# Nanobody design against a Termititenax ferric uptake regulation protein

The target is a ferric uptake regulation protein from Termititenax.

Target sequence: MHKTHNNSKQRKAVLEAIRSTDTHPSVRWIHEQVKTKLPGISLGTIYRNIKVCREEGSVVSVGVVNNEERFDGIVEPHPHAVCTKCGRIIDIDDLPEAENIHLSGFTVDKRRTVFYGTCVQCCRAGKNLLAQFGRLRKGFSHN

Starting nanobody, numbered sequentially along the chain: QVQLQESGGGLVQAGGSLRLSCAASGNISSIRFIGWYRQAPGKEREFVAAIVLKDIAIYADSVKGRFTISRDNAKNTVYLQMNSLKPEDTAVYYCASASLGYWGQGTQVTVSS

Structure prediction before any mutation:
């Protein structure tokens, strides 16, 4: 009657996939990883297991990036940085969270710190594109 | 930019032990996650273990209880102690910070029966 053992295997595989990477994966990526171990598992099953993991406190959402919700298996609070060029989400742990934040007329239960910007790889990709553009302009001029 | 260098691979009999090292250099202040992955011939790369933030260790079920990940912050080095090795642990082992796209070149571990 109960399929608790199979559900436990599915949930364990979902959690392991989320914890196996620091990329803050999407449901689609998690589904692809879990399929390598549990063929035939549906996308809906992945979503349901993520919901259970969130309710149990083993997974947190880090927000929506490029219309896909992203998840973290490291549930201890820590800041994140989101690259607005490529959607990469990076953990930050060298910024102490300010504790004594007072908001007049508001009781703060929790805080989430997110920075938005451009990651090093995208900054270098832009410089490489400019170098290639400069090389192309050089090619027109010198060739 | 970060450079990751694995070492410590080799040939070992089943039931034996190896300790892999992943030395990190460069602008390592941004590294929050160092993971070990392995790829056997003809198989997809799979997760083995990771150390995250300061000291949180995460293991794949296939290695839990046999492998131990640790970090020496003074040396910027992550270690993977592999005990009770089995032939199915034979693979090229890579260390990586996957979100930043930094991967080592890999070290071969071969477990003979």

Nothing here is measured: every structure and every effect on binding is a computed prediction.

## 1. What does threonine do at position 32?

The first candidate carries R32T in CDR1. The binder's R32 lies against target residues D91, I92 and D93 and forms salt bridges with D93 and D94.

Predicted affinity is far lower, and the complex has no reliable placement. Threonine is short and neutral, so it probably cannot replace a long, positive side chain on this acidic stretch. The starting design remains the running best.

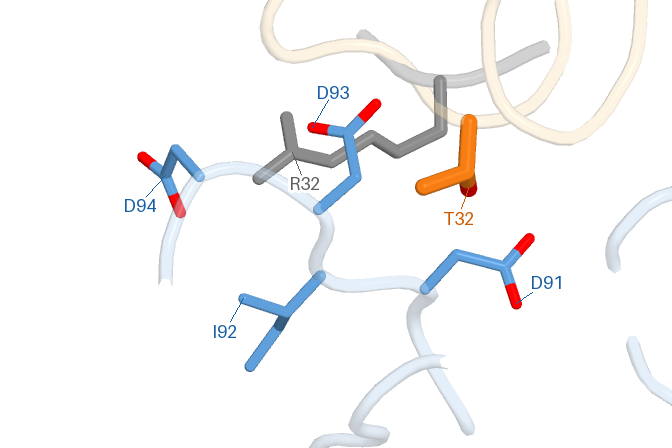
R32T overlaid on the earlier pose near target D91, I92, D93 and D94, with the old side chain gray, the new one orange and target residues blue. These views use one predicted model apiece and draw its polar contacts as dashes; the text follows the consensus of the predictions, so the two can differ.

## 2. How does proline fare in CDR3?

The swap A98P replaces an alanine that only grazes the target's T21, D22 and T23.

This candidate ranks better and becomes the running best. Proline touches those residues just as lightly, while the binder's L53 trades target H78 for E76. The contacts offer little explanation, but proline restricts the backbone and may hold CDR3 in a useful shape.

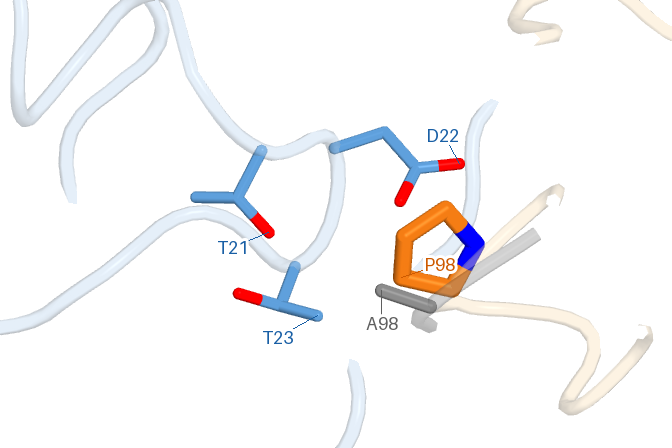
A98P beside target T21, D22 and T23.

## 3. What about histidine at 33 with aspartate at 99?

F33H in CDR1 comes with S99D in CDR3. The binder's F33 rests on target T21 and D22. Its S99 contacts target D22 and T23, hydrogen bonding to D22 through its side chain and to D22 and R88 through its backbone.

The pair is computed to be very unfavorable, with no trustworthy binding mode. Aspartate may be repelled by D22, and histidine is more polar than phenylalanine, but their effects cannot be separated here.

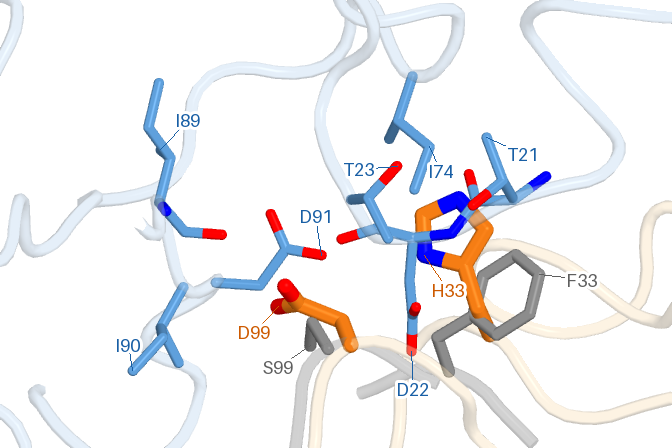
F33H and S99D with target T21, D22, T23, I74 and I89 to D91.

## 4. How does arginine do at position 33?

F33R alone replaces the ring that covers the target's T21 and D22.

It ranks far worse, and its position on the target is uncertain. A positive charge might seem a natural partner for D22, but this spot probably needs a flat, hydrophobic surface more.

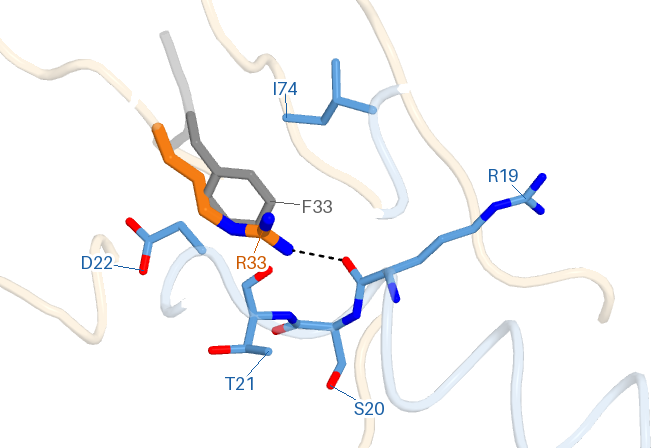
F33R near target R19 to D22 and I74.

## 5. Does tyrosine at 100 change anything?

L100Y alters a CDR3 leucine that leans on target I90 and makes a backbone hydrogen bond to target Q121.

Predicted affinity is about the same, so leucine stays. Tyrosine keeps both interactions, and the binder's F33 picks up target S20. Either side chain can apparently cover I90, and the backbone bond needs neither in particular.

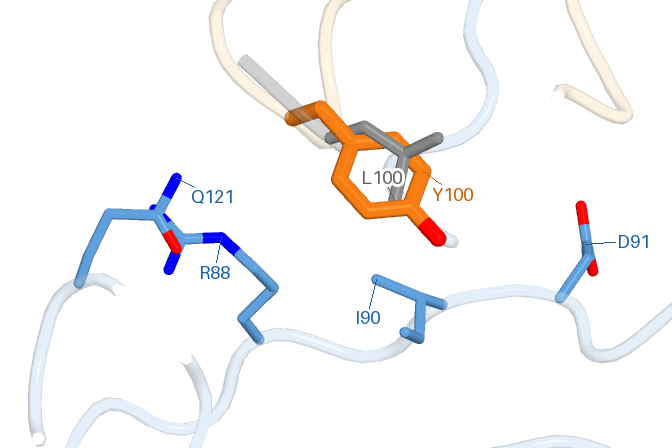
L100Y with target R88, I90, D91 and Q121.

## 6. What happens with methionine at 33 and phenylalanine at 97?

This candidate combines F33M and S97F. The binder's F33 sits on target T21 and D22, while S97 in CDR3 just brushes D22.

The predicted effect is strongly negative, and no dependable pose emerges. Methionine lacks the flat ring, and a phenylalanine at 97 may crowd the target loop. Either or both could be responsible.

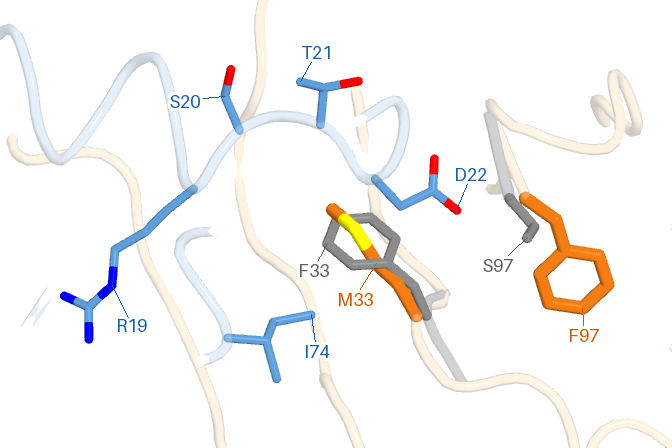
F33M and S97F near target R19 to D22 and I74.

## 7. What does glutamine do in CDR2?

I56Q changes an isoleucine that has only faint contact with the target's E76.

The candidate ranks better, and Q56 joins P98 in the running best. Glutamine makes no consistent contact with the target, so contacts do not explain the gain. A polar residue may simply suit this edge, near an acidic side chain, better than a greasy one.

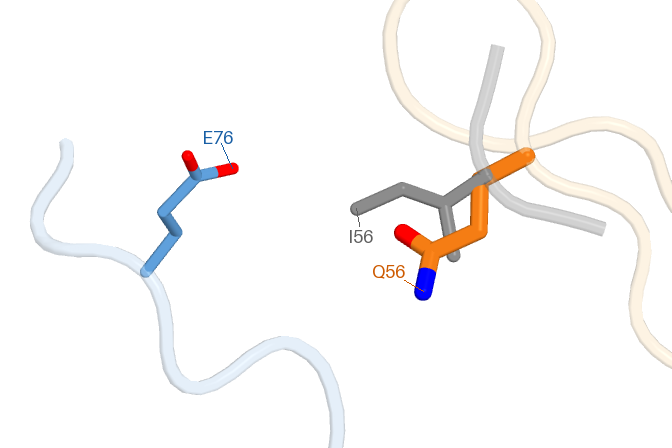
I56Q next to target E76.

## 8. What if position 99 has no side chain?

S99G removes a serine that touches target D22 and T23 and hydrogen bonds to D22 through both its hydroxyl and its backbone.

The ranking hardly moves, and serine is kept. Glycine retains the backbone bond to D22. Elsewhere, the binder's R32 gains a hydrogen bond to the backbone of target I92, and F33 reaches target S20. The hydroxyl looks dispensable, though these gains may offset its loss.

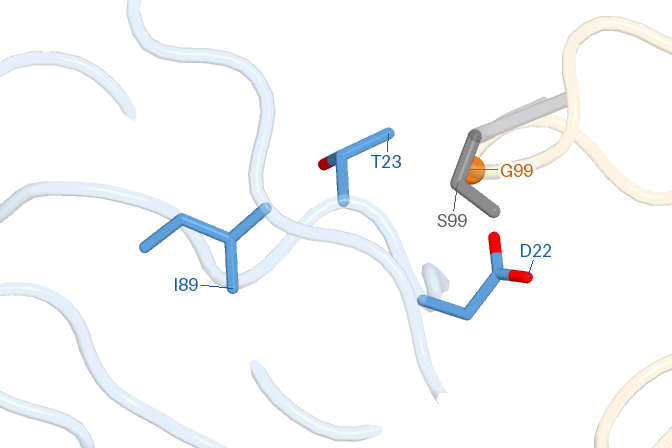
S99G with target D22, T23 and I89.

## 9. What does reversing the charge at 32 do?

R32E replaces the binder's arginine, which in the running best contacts target H78, D91 and D93 and forms a salt bridge with D93.

Predicted affinity drops sharply, leaving no credible docked structure. Glutamate gives up the salt bridge and would likely be repelled by the target's aspartates. Together with R32T, this points to a need for positive charge.

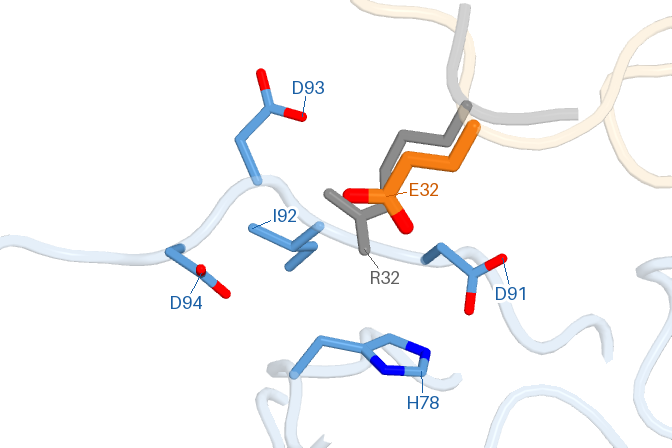
R32E laid onto the earlier pose, with target H78 and D91 to D94.

## 10. How do serine at 33 and lysine at 99 fare together?

F33S is paired with S99K. The binder's F33 covers target T21 and D22, and S99 hydrogen bonds to D22 while touching T23.

This candidate ranks far worse, and its pose is unresolved. Serine leaves little to cover the target loop, and lysine may be too long for position 99 even with D22 nearby. Neither swap can be blamed individually.

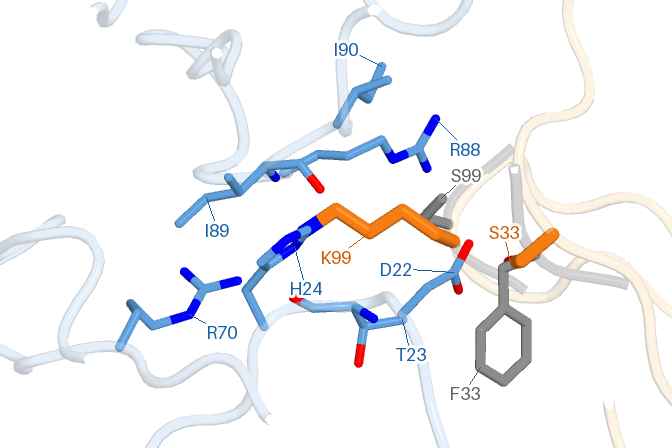
F33S and S99K laid onto the earlier pose, with target D22 to H24, R70 and R88 to I90.

## 11. How does threonine compare with proline at 98?

P98T replaces the CDR3 proline, which skims the target's T21, D22 and T23.

The swap is computed to be unfavorable, so proline stays. Threonine adds hydrogen bonds to target T21 and D22, but the binder's L100 loses its backbone bond to target Q121. Loop shape may matter more here than extra polar contacts, which also carry the cost of displacing water.

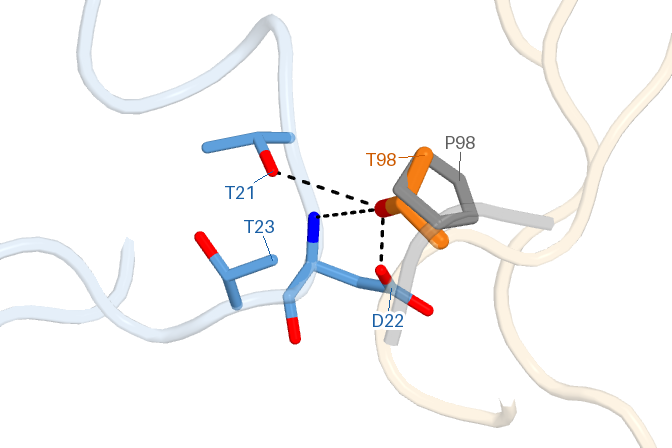
P98T beside target T21, D22 and T23.

## 12. What does tyrosine do at position 53?

L53Y changes a CDR2 leucine that nestles against target I74 and E76.

The predicted effect is roughly neutral, and leucine is retained. Tyrosine leaves those partners to touch target D94 and hydrogen bond with it. One set of contacts seems to be traded for another of similar worth.

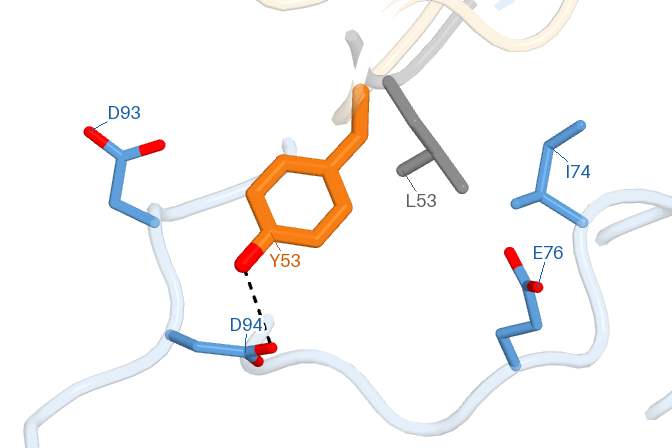
L53Y among target I74, E76, D93 and D94.

## 13. What about tyrosine at 32 with leucine at 99?

R32Y and S99L come together. The binder's R32 meets target H78, D91 and D93, pairing with the charge of D93. Its S99 contacts target T23 and hydrogen bonds to D22.

Predicted affinity is much lower, with no convincing arrangement of the complex. Losing the positive charge fits the earlier results at 32, although leucine may also crowd position 99.

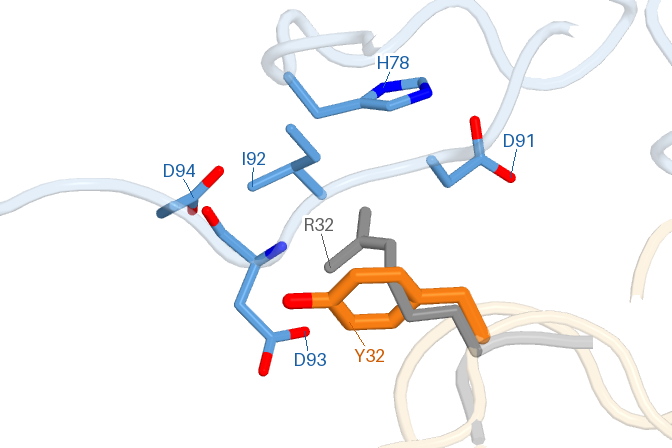
R32Y laid onto the earlier pose, with target H78 and D91 to D94.

## 14. What happens when alanine returns to 98?

P98A restores the starting residue, now alongside Q56. The outgoing proline makes only glancing contact with target T21, D22 and T23.

The candidate ranks worse and is set aside. Alanine makes a backbone hydrogen bond to target D22, and the binder's S97 also bonds to D22, while L53 loses target I74. Again, added hydrogen bonds do not make up for proline, which supports the idea that its stiffness helps.

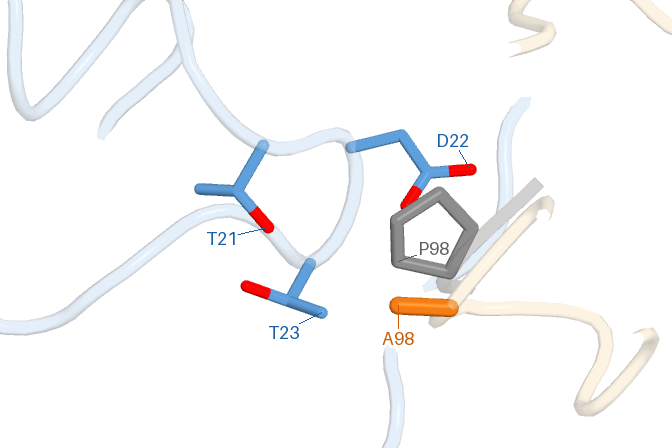
P98A beside target T21, D22 and T23.

## 15. What does histidine at 33 do alone?

F33H, this time without S99D, replaces the phenylalanine lying on target T21 and D22.

The predicted effect is strongly negative, and the running best stands. Histidine touches the same residues, so the contacts do not account for the drop. Its smaller, more polar ring probably covers them less well. This swap alone could explain the result in candidate 3, leaving the effect of S99D unknown.

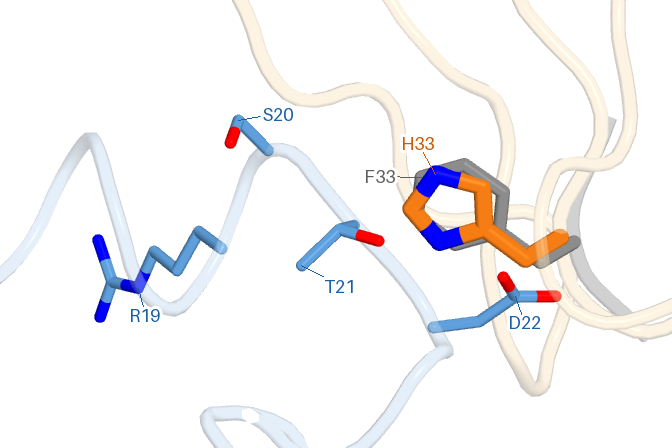
F33H with target R19, S20, T21 and D22.

## 16. How do tryptophan at 33 and alanine at 99 fare?

F33W is combined with S99A. The binder's F33 contacts target T21 and D22, while S99 touches D22 and T23 and bonds to D22 through its hydroxyl and backbone.

Predicted affinity is higher, and both swaps enter the running best. Tryptophan spans target S20, T21 and D22. Alanine still touches target D22 and T23, with backbone hydrogen bonds to D22 and R88, and the binder's Q56 now bonds to target E76. A broader ring plausibly covers more surface while a small residue preserves the backbone fit, but neither swap is tested alone.

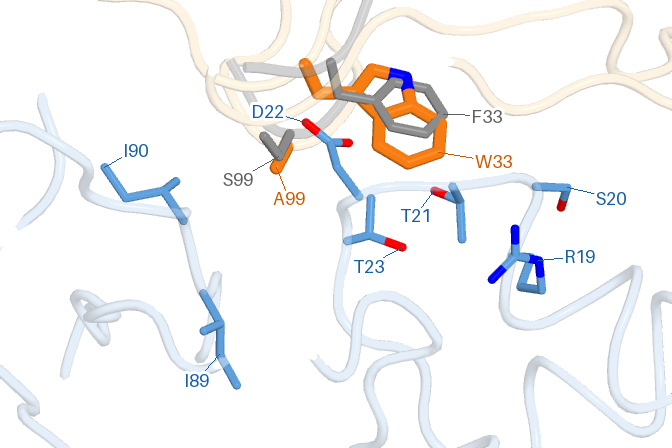
F33W and S99A with target R19 to T23, I89 and I90.

## The resulting design

Candidate 16 is the overall best, carrying F33W, I56Q, A98P and S99A. It ranks far better than the start, and its interface is predicted with confidence.

Final sequence: QVQLQESGGGLVQAGGSLRLSCAASGNISSIRWIGWYRQAPGKEREFVAAIVLKDQAIYADSVKGRFTISRDNAKNTVYLQMNSLKPEDTAVYYCASPALGYWGQGTQVTVSS

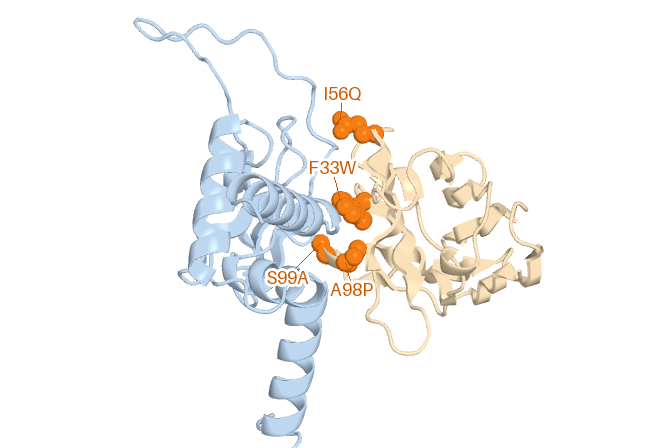
The final complex, with the target pale blue, the binder pale orange and side chains that differ from the start as orange spheres.

## What does this target want from a binder?

The predictions favor two anchors in CDR1. One is arginine at 32, facing the target's acidic D91 to D94 stretch. The other is a large, hydrophobic aromatic at 33, phenylalanine or tryptophan, over target S20 to D22.

In CDR3, they favor proline at 98 and a small residue at 99, whose backbone bonds to target D22. Leucine or tyrosine serves at 100, against target I90. In CDR2, the same pair is tolerated at 53, and glutamine is preferred over isoleucine at 56, near target E76.

The binder's Q1, Y37, F47, I58 and D61 also contact the target, but these positions are untested.

The predictions argue against removing or reversing the charge at 32, putting histidine or arginine at 33, and trading proline 98 for extra hydrogen bonds. Larger residues at 97 and 99 appear only in poorly ranked pairs, so they are suspect, though their own cost is unknown.